# Fitting an antibody to a YgiT-type zinc finger protein

A single histidine sits on a strand at the binding site of this bacterial YgiT-type zinc finger domain-containing protein, among hydrophobic side chains and glutamates. The binder is an antibody Fv. All structures and binding outcomes here are computational estimates, and none has been measured.

Target: MQCPNGCLFPMEERKEEKVFHRNGGEPVIVSGLIIYVCSNCGQESMPLSSARIVENILTERLKPSGKFTAELYEVSSGCKF

Starting binder: VH: EVQLVQSGAEVKKPGASVKVSCKASGYFSNFQNFYWVRQAPGQGLEWIGEINGFLGTTNFNEKFKSRATLTVDTSTSTAYLELSSLRSEDTAVYYCARKGGYHYWGQGTLVTVSS VL: DIQMTQSPSSLSASVGDRVTITCKASQNVLRFLAWFQQKPGKAPKGLIRSASTLLSGVPSRFSGSGSGTDFTLTISSLQPEDFATYYCQQYLALPFTFGQGTKVEIK

A model of the two together, with the target as the first chain:
């Protein structure tokens, strides 16, 4: 993955827990999401595979691993309810 | 180098509208929000809202929802905040920033609302 | 709205001191908390996201910890350039809210 700002530095892969907000403010927590971060400028980039996962989550094409129930539950691949 | 350059200071009368621009240098990232924060003189930071150009989502602090409009022009990599029905308490520096691991903010735009 | 309360409101410290700033949320925000630095007349600058993730280019003397409602920003060895106001922000629930700020002064 090349830095979208044109830096000639490697992008570092990270697995992250991110919160996204649907219209109206509903929080959706995505755990284990792969992103890349430029070691020079700090720019984050989301690979296409992660982007498709997020899009499918926010359009409700994927079922959640858990639910937020007054407090939030950890949403991970190893945690089923 | 990533920079956010905002439009210049504005002086407005109560009841008017203001539109602040925020141009990102380089290119516009599809998965990163622009968000808007303001700071009244001598005060702390207040979140106004956010816009994601890829997902098409906008979210607002309810305080501003009826008066604020957020847009992005992807062809120019420019985000806009428009705030209508201005009052004197809207006098503040308005900042744009990007979410998602960036620690860069625009230089701020002073909007002064006075009769 | 989730209230974010910082302590202390201000402090004075010497170069080389360890400085600790706390941020308490009125509700559980999990780990969705950020820290920002603002110098007089300047825009804020991001330091930490996700409670403990240091942003690129931020000196390693800055660290963050905590989850839920109690969070801490630590500067392990204060430097002259660290004179600033520090803010926490929760970004779990709308509206995203900032703490009132902590002013750090160098003796």
């Amino acid at each position: 993955m090349q830095c979208p700002n044109g830096c000639l530095f490697p992008m570092e892969e990270r697995k992250e827990e991110k919160v996204f907000h649907r219209n109206g403010g509903e929080p959706v927590i995505v755990s284990g999401l792969i992103i890349y971060v430029c070691s020079n400028c700090g720019q984050e980039s989301m690979p296409l595979s992660s982007a498709r996962i997020v899009e499918n989550i926010l359009t409700e094409r994927l079922k959640p691993s858990g639910k937020f129930t007054a407090e939030l539950y950890e949403v991970s691949s190893g945690c089923k309810f | 180098e990533v920079q956010l350059v905002q439009s210049g200071a504005e002086v407005k009368k109560p009841g008017a509208s203001v539109k602040v621009s925020c141009k990102a240098s380089g290119y516009f990232s599809n998965f990163q929000n622009f968000y808007w924060v303001r700071q009244a003189p001598g005060q702390g930071l207040e979140w106004i809202g956010e816009i994601n150009g890829f997902l098409g989502t906008t979210n607002f602090n309810e305080k501003f929802k009826s008066r604020a409009t957020l847009t992005v022009d992807t062809s120019t990599s420019t985000a806009y905040l428009e705030l209508s029905s201005l009052r004197s308490e809207d006098t503040a520096v308005y900042y744009c920033a990007r979410k998602g691991g960036y620690h860069y903010w625009g230089q701020g735009t002073l909007v002064t609302v006075s009769s | 709205d989730i209230q974010m309360t910082q302590s202390p409101s201000s402090l004075s410290a010497s170069v080389g001191d360890r400085v600790t700033i706390t941020c308490k949320a009125s509700q559980n925000v999990l780990r969705f908390l950020a820290w920002f630095q603002q110098k007089p007349g300047k825009a804020p600058k991001g330091l930490i996201r996700s409670a403990s993730t240091l942003l690129s280019g931020v000196p390693s003397r800055f660290s963050g910890s905590g989850s839920g409602t109690d969070f801490t920003l630590t500067i392990s060895s204060l430097q002259p350039e660290d004179f600033a106001t520090y803010y926490c922000q929760q970004y779990l629930a709308l509206p995203f809210t900032f703490g009132q700020g902590t002013k750090v002064e160098i003796k």

Numbering runs sequentially along each chain. Each mutant is made from, and compared with, the best design so far, called the parent.

## Mutant 1

Problem: Could heavy-chain p.Phe31Leu and p.Tyr102Phe, with light-chain p.Leu92Asp, give the binder a tighter hold?

Solution: No, the predicted hold is far looser, and the parent stays. In the parent, Phe31 rests against target Met46 and Ala51, Tyr102 hydrogen-bonds to target Gln43, and Leu92 bonds through its backbone to target His21. The mutant has no reliable pose, and blame cannot be divided among its mutations.

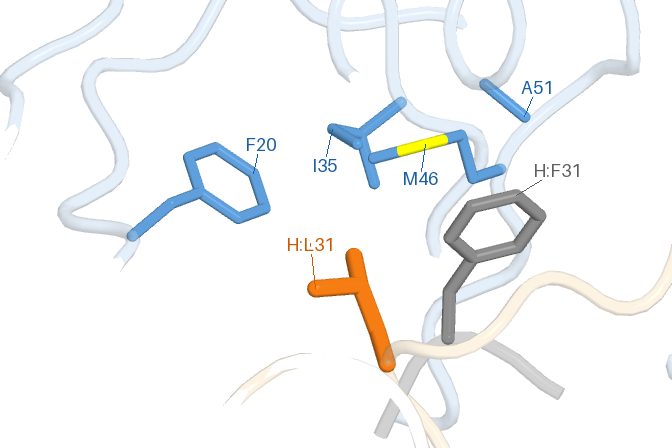
Heavy-chain p.Phe31Leu near target Phe20, Met46 and Ala51, with the old side chain gray, the new one orange and target residues blue. Each close-up shows one of several predicted models, with close polar atoms joined by dashes; only those that persist from model to model count as bonds in the text.

## Mutant 2

Problem: Does heavy-chain p.Asn52Arg make the binder bind better?

Solution: No, predicted binding is worse. Asn52, in CDR-H2, has no lasting contact, whereas arginine reaches target Leu58 and the His21 backbone. However, heavy-chain Leu55 loses target Leu58, and heavy-chain Thr58 loses its backbone bond to target Asn23. The long side chain may displace useful neighbours, and Asn52 stays.

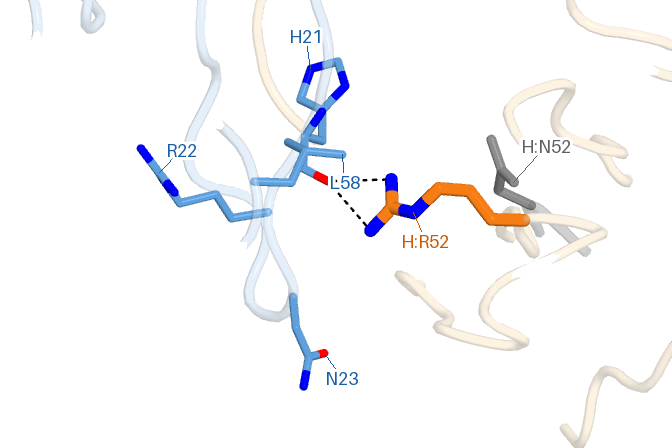
Heavy-chain p.Asn52Arg near target His21, Asn23 and Leu58.

## Mutant 3

Problem: Could heavy-chain p.Gln32Tyr, p.Phe54Tyr and p.Gly100Ala cost the binder some grip?

Solution: No, the predicted grip tightens, and this becomes the parent. None of the original residues makes a steady contact. Now Tyr32 lies against target Met46 and hydrogen-bonds to Glu44, while Tyr54 lies against the target helix at Ala51 and Glu55, hydrogen-bonding to the latter. Ala100 only grazes target Glu44.

Tyrosine plausibly suits this mixed surface, offering a ring for packing and a hydroxyl for glutamate, but the credit belongs to the set.

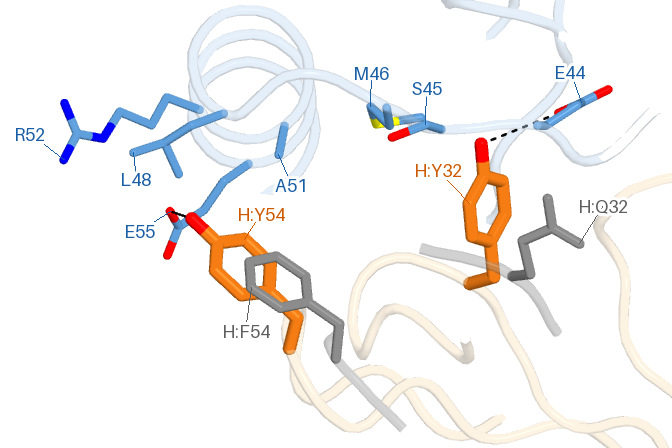
Heavy-chain p.Phe54Tyr and p.Gln32Tyr near target Glu44, Met46, Ala51 and Glu55.

## Mutant 4

Problem: Could heavy-chain p.Tyr32Glu and p.Tyr104His, with light-chain p.Leu94Asp, tighten the hold?

Solution: No, the predicted hold is far looser, and none is kept. No dependable pose emerges. In the parent, Tyr32 bonds to target Glu44, Tyr104 brushes target Asn5 and Gln43, and Leu94 covers target His21 and Gly25. Glu32 might repel Glu44, and Asp94 gives up hydrophobic packing, but neither is tested alone.

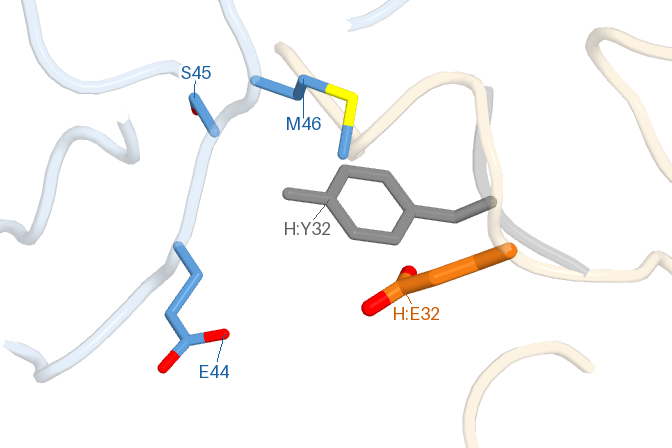
Heavy-chain p.Tyr32Glu near target Glu44, Ser45 and Met46.

## Mutant 5

Problem: Does heavy-chain p.Tyr102Arg improve binding?

Solution: Yes, predicted binding goes up, giving a new parent. In the previous parent, this CDR-H3 tyrosine no longer holds a steady contact. Arginine lies along target Cys41, Gly42 and Gln43 and hydrogen-bonds to the Cys41 backbone, so its reach and flexibility probably help. Heavy-chain Phe31 also gains target Phe20 and Val54, although some packing elsewhere is lost.

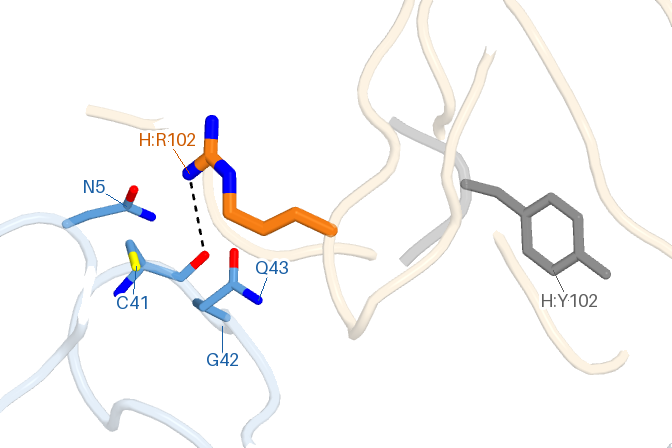
Heavy-chain p.Tyr102Arg near target Cys41, Gly42 and Gln43, with the old binder laid onto the new pose.

## Mutant 6

Problem: Could heavy-chain p.Arg102Lys cost the binder some grip?

Solution: No, the predicted grip stays about as before, and arginine remains. Lysine keeps the packing on target Cys41, Gly42 and Gln43 without the hydrogen bond. A long, positive side chain therefore seems to matter more than that bond.

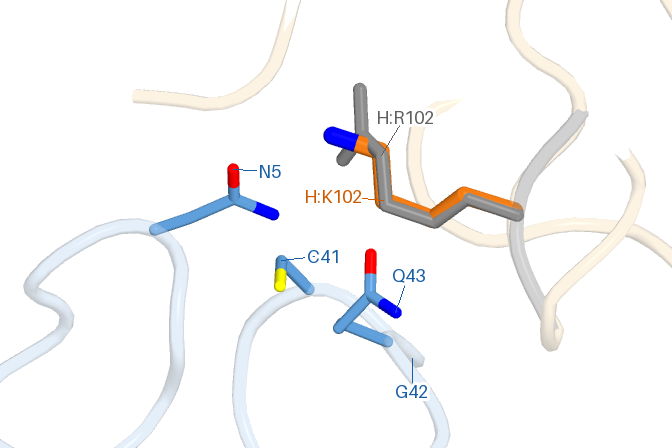
Heavy-chain p.Arg102Lys near target Cys41, Gly42 and Gln43.

## Mutant 7

Problem: Could heavy-chain p.Leu55Lys give a tighter hold?

Solution: No, the predicted hold is far looser, so leucine stays. Leu55, in CDR-H2, leans on target Glu55 and Leu58, whereas lysine finds no stable partner. The pose shifts, and heavy-chain Phe31 loses target Phe20 and Val54. Despite its glutamate, this helix face appears to favor hydrophobic packing.

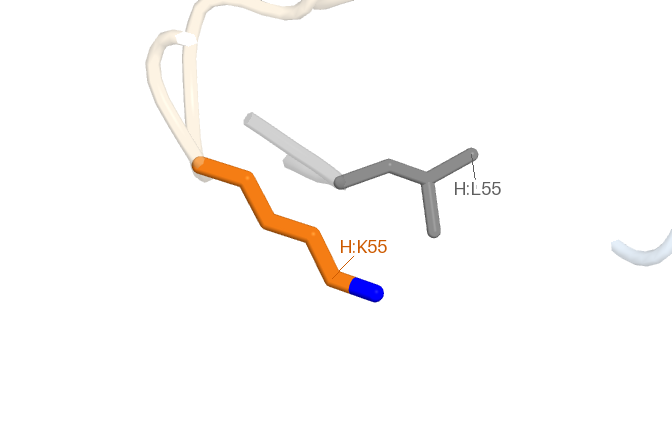
Heavy-chain p.Leu55Lys, with the old binder laid onto the new pose and no target residue near enough to draw.

## Mutant 8

Problem: Do heavy-chain p.Tyr32Phe and light-chain p.Arg31Asn and p.Phe32Trp improve binding?

Solution: No, predicted binding is far worse, with no trustworthy pose, and the parent stands. Heavy-chain Phe32 lacks the hydroxyl that bonds to target Glu44. Light-chain Trp32 may be too bulky where phenylalanine meets target Val19 and Ile29. Light-chain Arg31 has no steady contact in this parent. The cause remains unresolved.

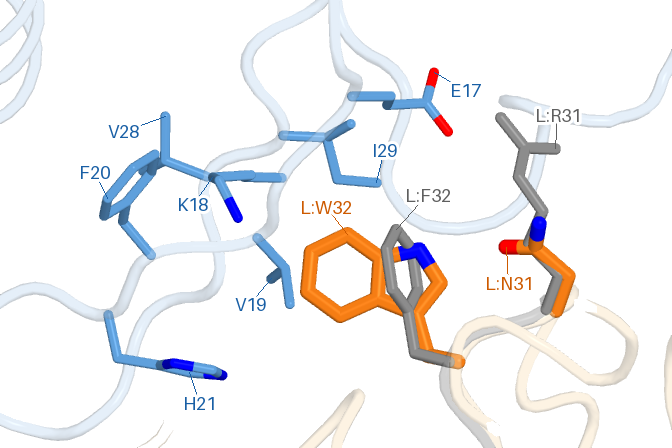
Light-chain p.Phe32Trp and p.Arg31Asn near target Glu17, Val19 and Ile29, with the mutant laid onto the parent's pose.

## Mutant 9

Problem: Could light-chain p.Asn28Gln loosen the grip?

Solution: No, the predicted grip is much the same, and the parent is retained. Asn28, in CDR-L1, only skims target Ala70, and glutamine makes no lasting contact. The position seems peripheral.

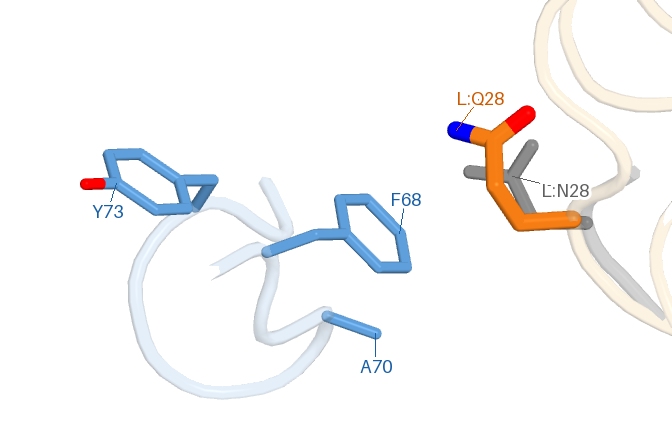
Light-chain p.Asn28Gln near target Phe68, Ala70 and Tyr73.

## Mutant 10

Problem: Could light-chain p.Phe96Lys give a tighter hold?

Solution: Yes, the predicted hold is tighter, and this becomes the parent. Phe96, in CDR-L3, presses on target His21, which lysine scarcely reaches. Heavy-chain Leu55 regains target Val54, while heavy-chain Arg102 loses its bond to the target Cys41 backbone. These contacts do not clearly explain the gain.

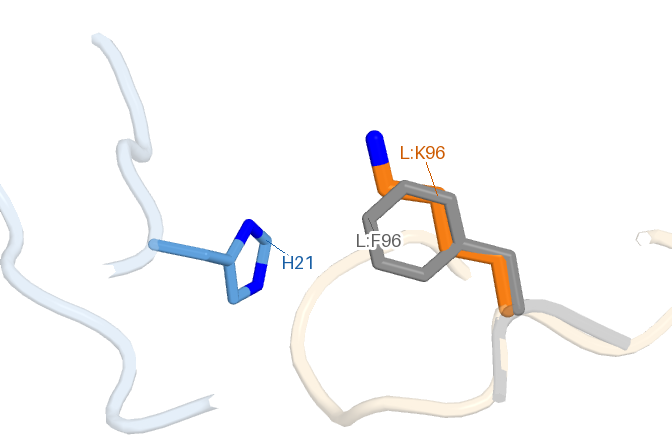
Light-chain p.Phe96Lys near target His21.

## Mutant 11

Problem: Does light-chain p.Arg49Lys improve binding?

Solution: No, predicted binding stays about the same, and arginine is kept. This framework arginine forms a salt bridge with target Glu16, while lysine forms one with target Glu44. Either positive residue apparently finds an acidic partner.

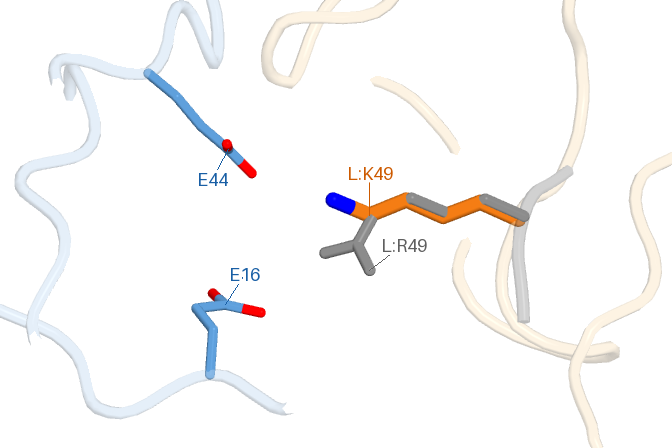
Light-chain p.Arg49Lys near target Glu16 and Glu44.

## Mutant 12

Problem: Could light-chain p.Asn28Ser cost the binder some grip?

Solution: No, the predicted grip is essentially unchanged, and asparagine stays. Neither residue steadily touches the target. As with glutamine, a polar substitution here seems to matter little.

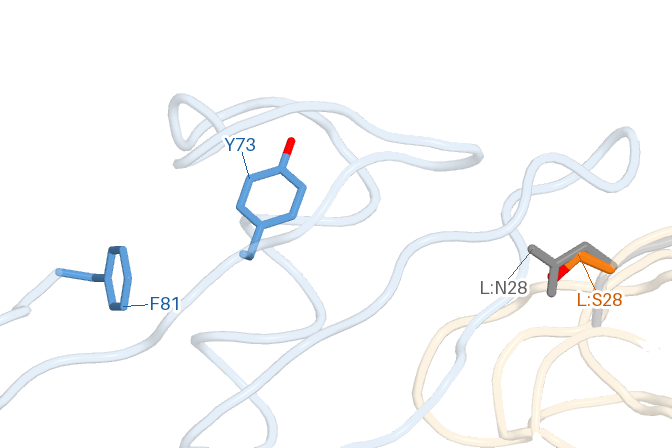
Light-chain p.Asn28Ser near target Tyr73 and Phe81.

## Mutant 13

Problem: Could light-chain p.Leu94Tyr tighten the hold?

Solution: No, the predicted hold is looser, so leucine remains. Leu94, in CDR-L3, covers target His21 and Gly25, but tyrosine keeps only Gly25. Heavy-chain Leu55 also loses target Val54 and Leu58. The larger ring may fit poorly and unsettle the neighbouring contacts.

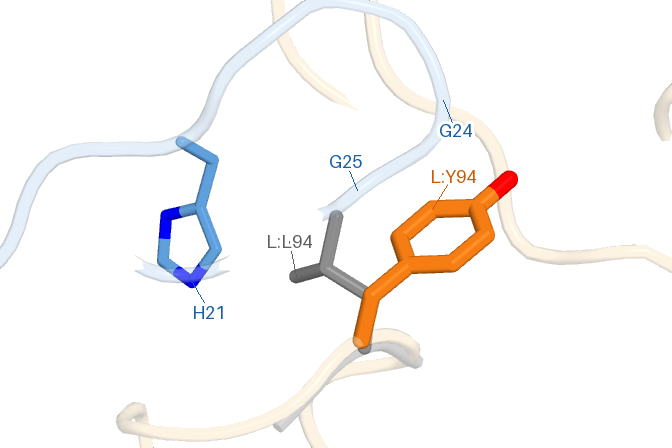
Light-chain p.Leu94Tyr near target His21, Gly24 and Gly25.

## Mutant 14

Problem: Does light-chain p.Leu92Asp alone improve binding?

Solution: No, predicted binding is far worse, and the parent stays. Leu92, in CDR-L3, rests on target Val19 and bonds through its backbone to His21. With aspartate there is no credible pose, probably because a charge is costly against this hydrophobic patch. This mutation could account for Mutant 1 by itself, although that parent differs.

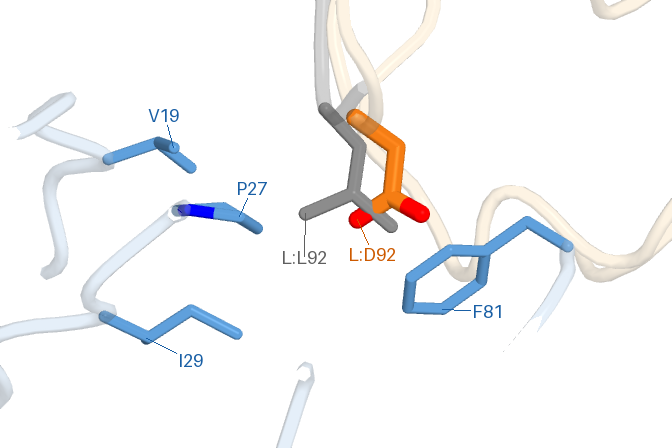
Light-chain p.Leu92Asp near target Val19, Pro27 and Ile29, with the mutant laid onto the parent's pose.

## Mutant 15

Problem: Could heavy-chain p.Thr58Ile loosen the grip?

Solution: No, the predicted grip stays similar, and threonine is retained. Both residues hydrogen-bond to target Asn23 through their own backbone, which likely explains why this CDR-H2 position tolerates the swap.

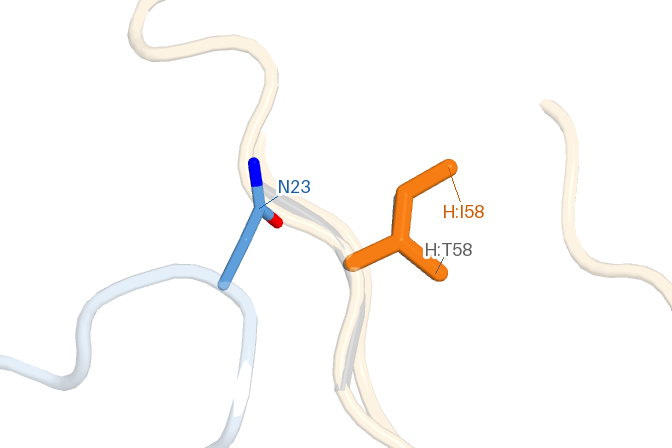
Heavy-chain p.Thr58Ile near target Asn23.

## What this target wants

The best design is Mutant 10, carrying heavy-chain p.Gln32Tyr, p.Phe54Tyr, p.Gly100Ala and p.Tyr102Arg, plus light-chain p.Phe96Lys. Its modelled interface is confident, and it is predicted to bind far better than the starting binder.

Final binder: VH: EVQLVQSGAEVKKPGASVKVSCKASGYFSNFYNFYWVRQAPGQGLEWIGEINGYLGTTNFNEKFKSRATLTVDTSTSTAYLELSSLRSEDTAVYYCARKAGRHYWGQGTLVTVSS VL: DIQMTQSPSSLSASVGDRVTITCKASQNVLRFLAWFQQKPGKAPKGLIRSASTLLSGVPSRFSGSGSGTDFTLTISSLQPEDFATYYCQQYLALPKTFGQGTKVEIK

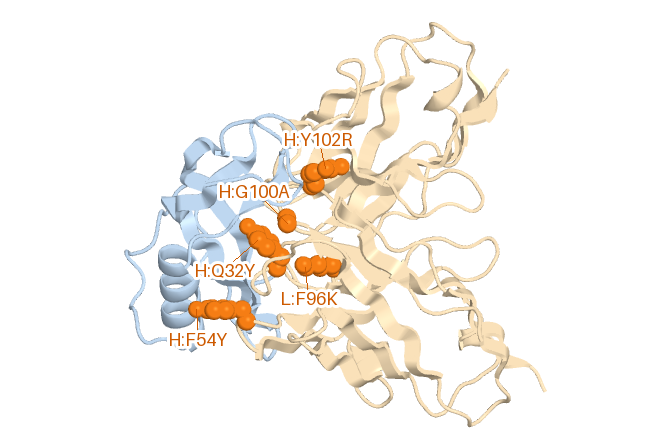
The final complex, with the target pale blue, the binder pale orange and side chains that differ from the start as orange spheres.

The predictions favor hydrophobic cover in two places. Heavy-chain Phe31 and Leu55 meet the target helix at Ala51, Val54 and Leu58. Light-chain Phe32, Leu92 and Leu94 meet the target strands around Val19, His21 and Ile29.

On the polar side, they favor heavy-chain tyrosines at 32 and 54, gained together with Ala100, facing target Glu44 and Glu55. Arginine or lysine suits heavy-chain 102, along target Cys41 to Gln43, and light-chain 49, near target Glu16 and Glu44. Heavy-chain Thr58 and Asn59 hydrogen-bond to the target turn from Arg22 to Gly25. Lysine is preferred to phenylalanine at light-chain 96, for unclear reasons.

The predictions argue against lysine at heavy-chain 55, aspartate at light-chain 92, and the bulkier arginine at heavy-chain 52 or tyrosine at light-chain 94.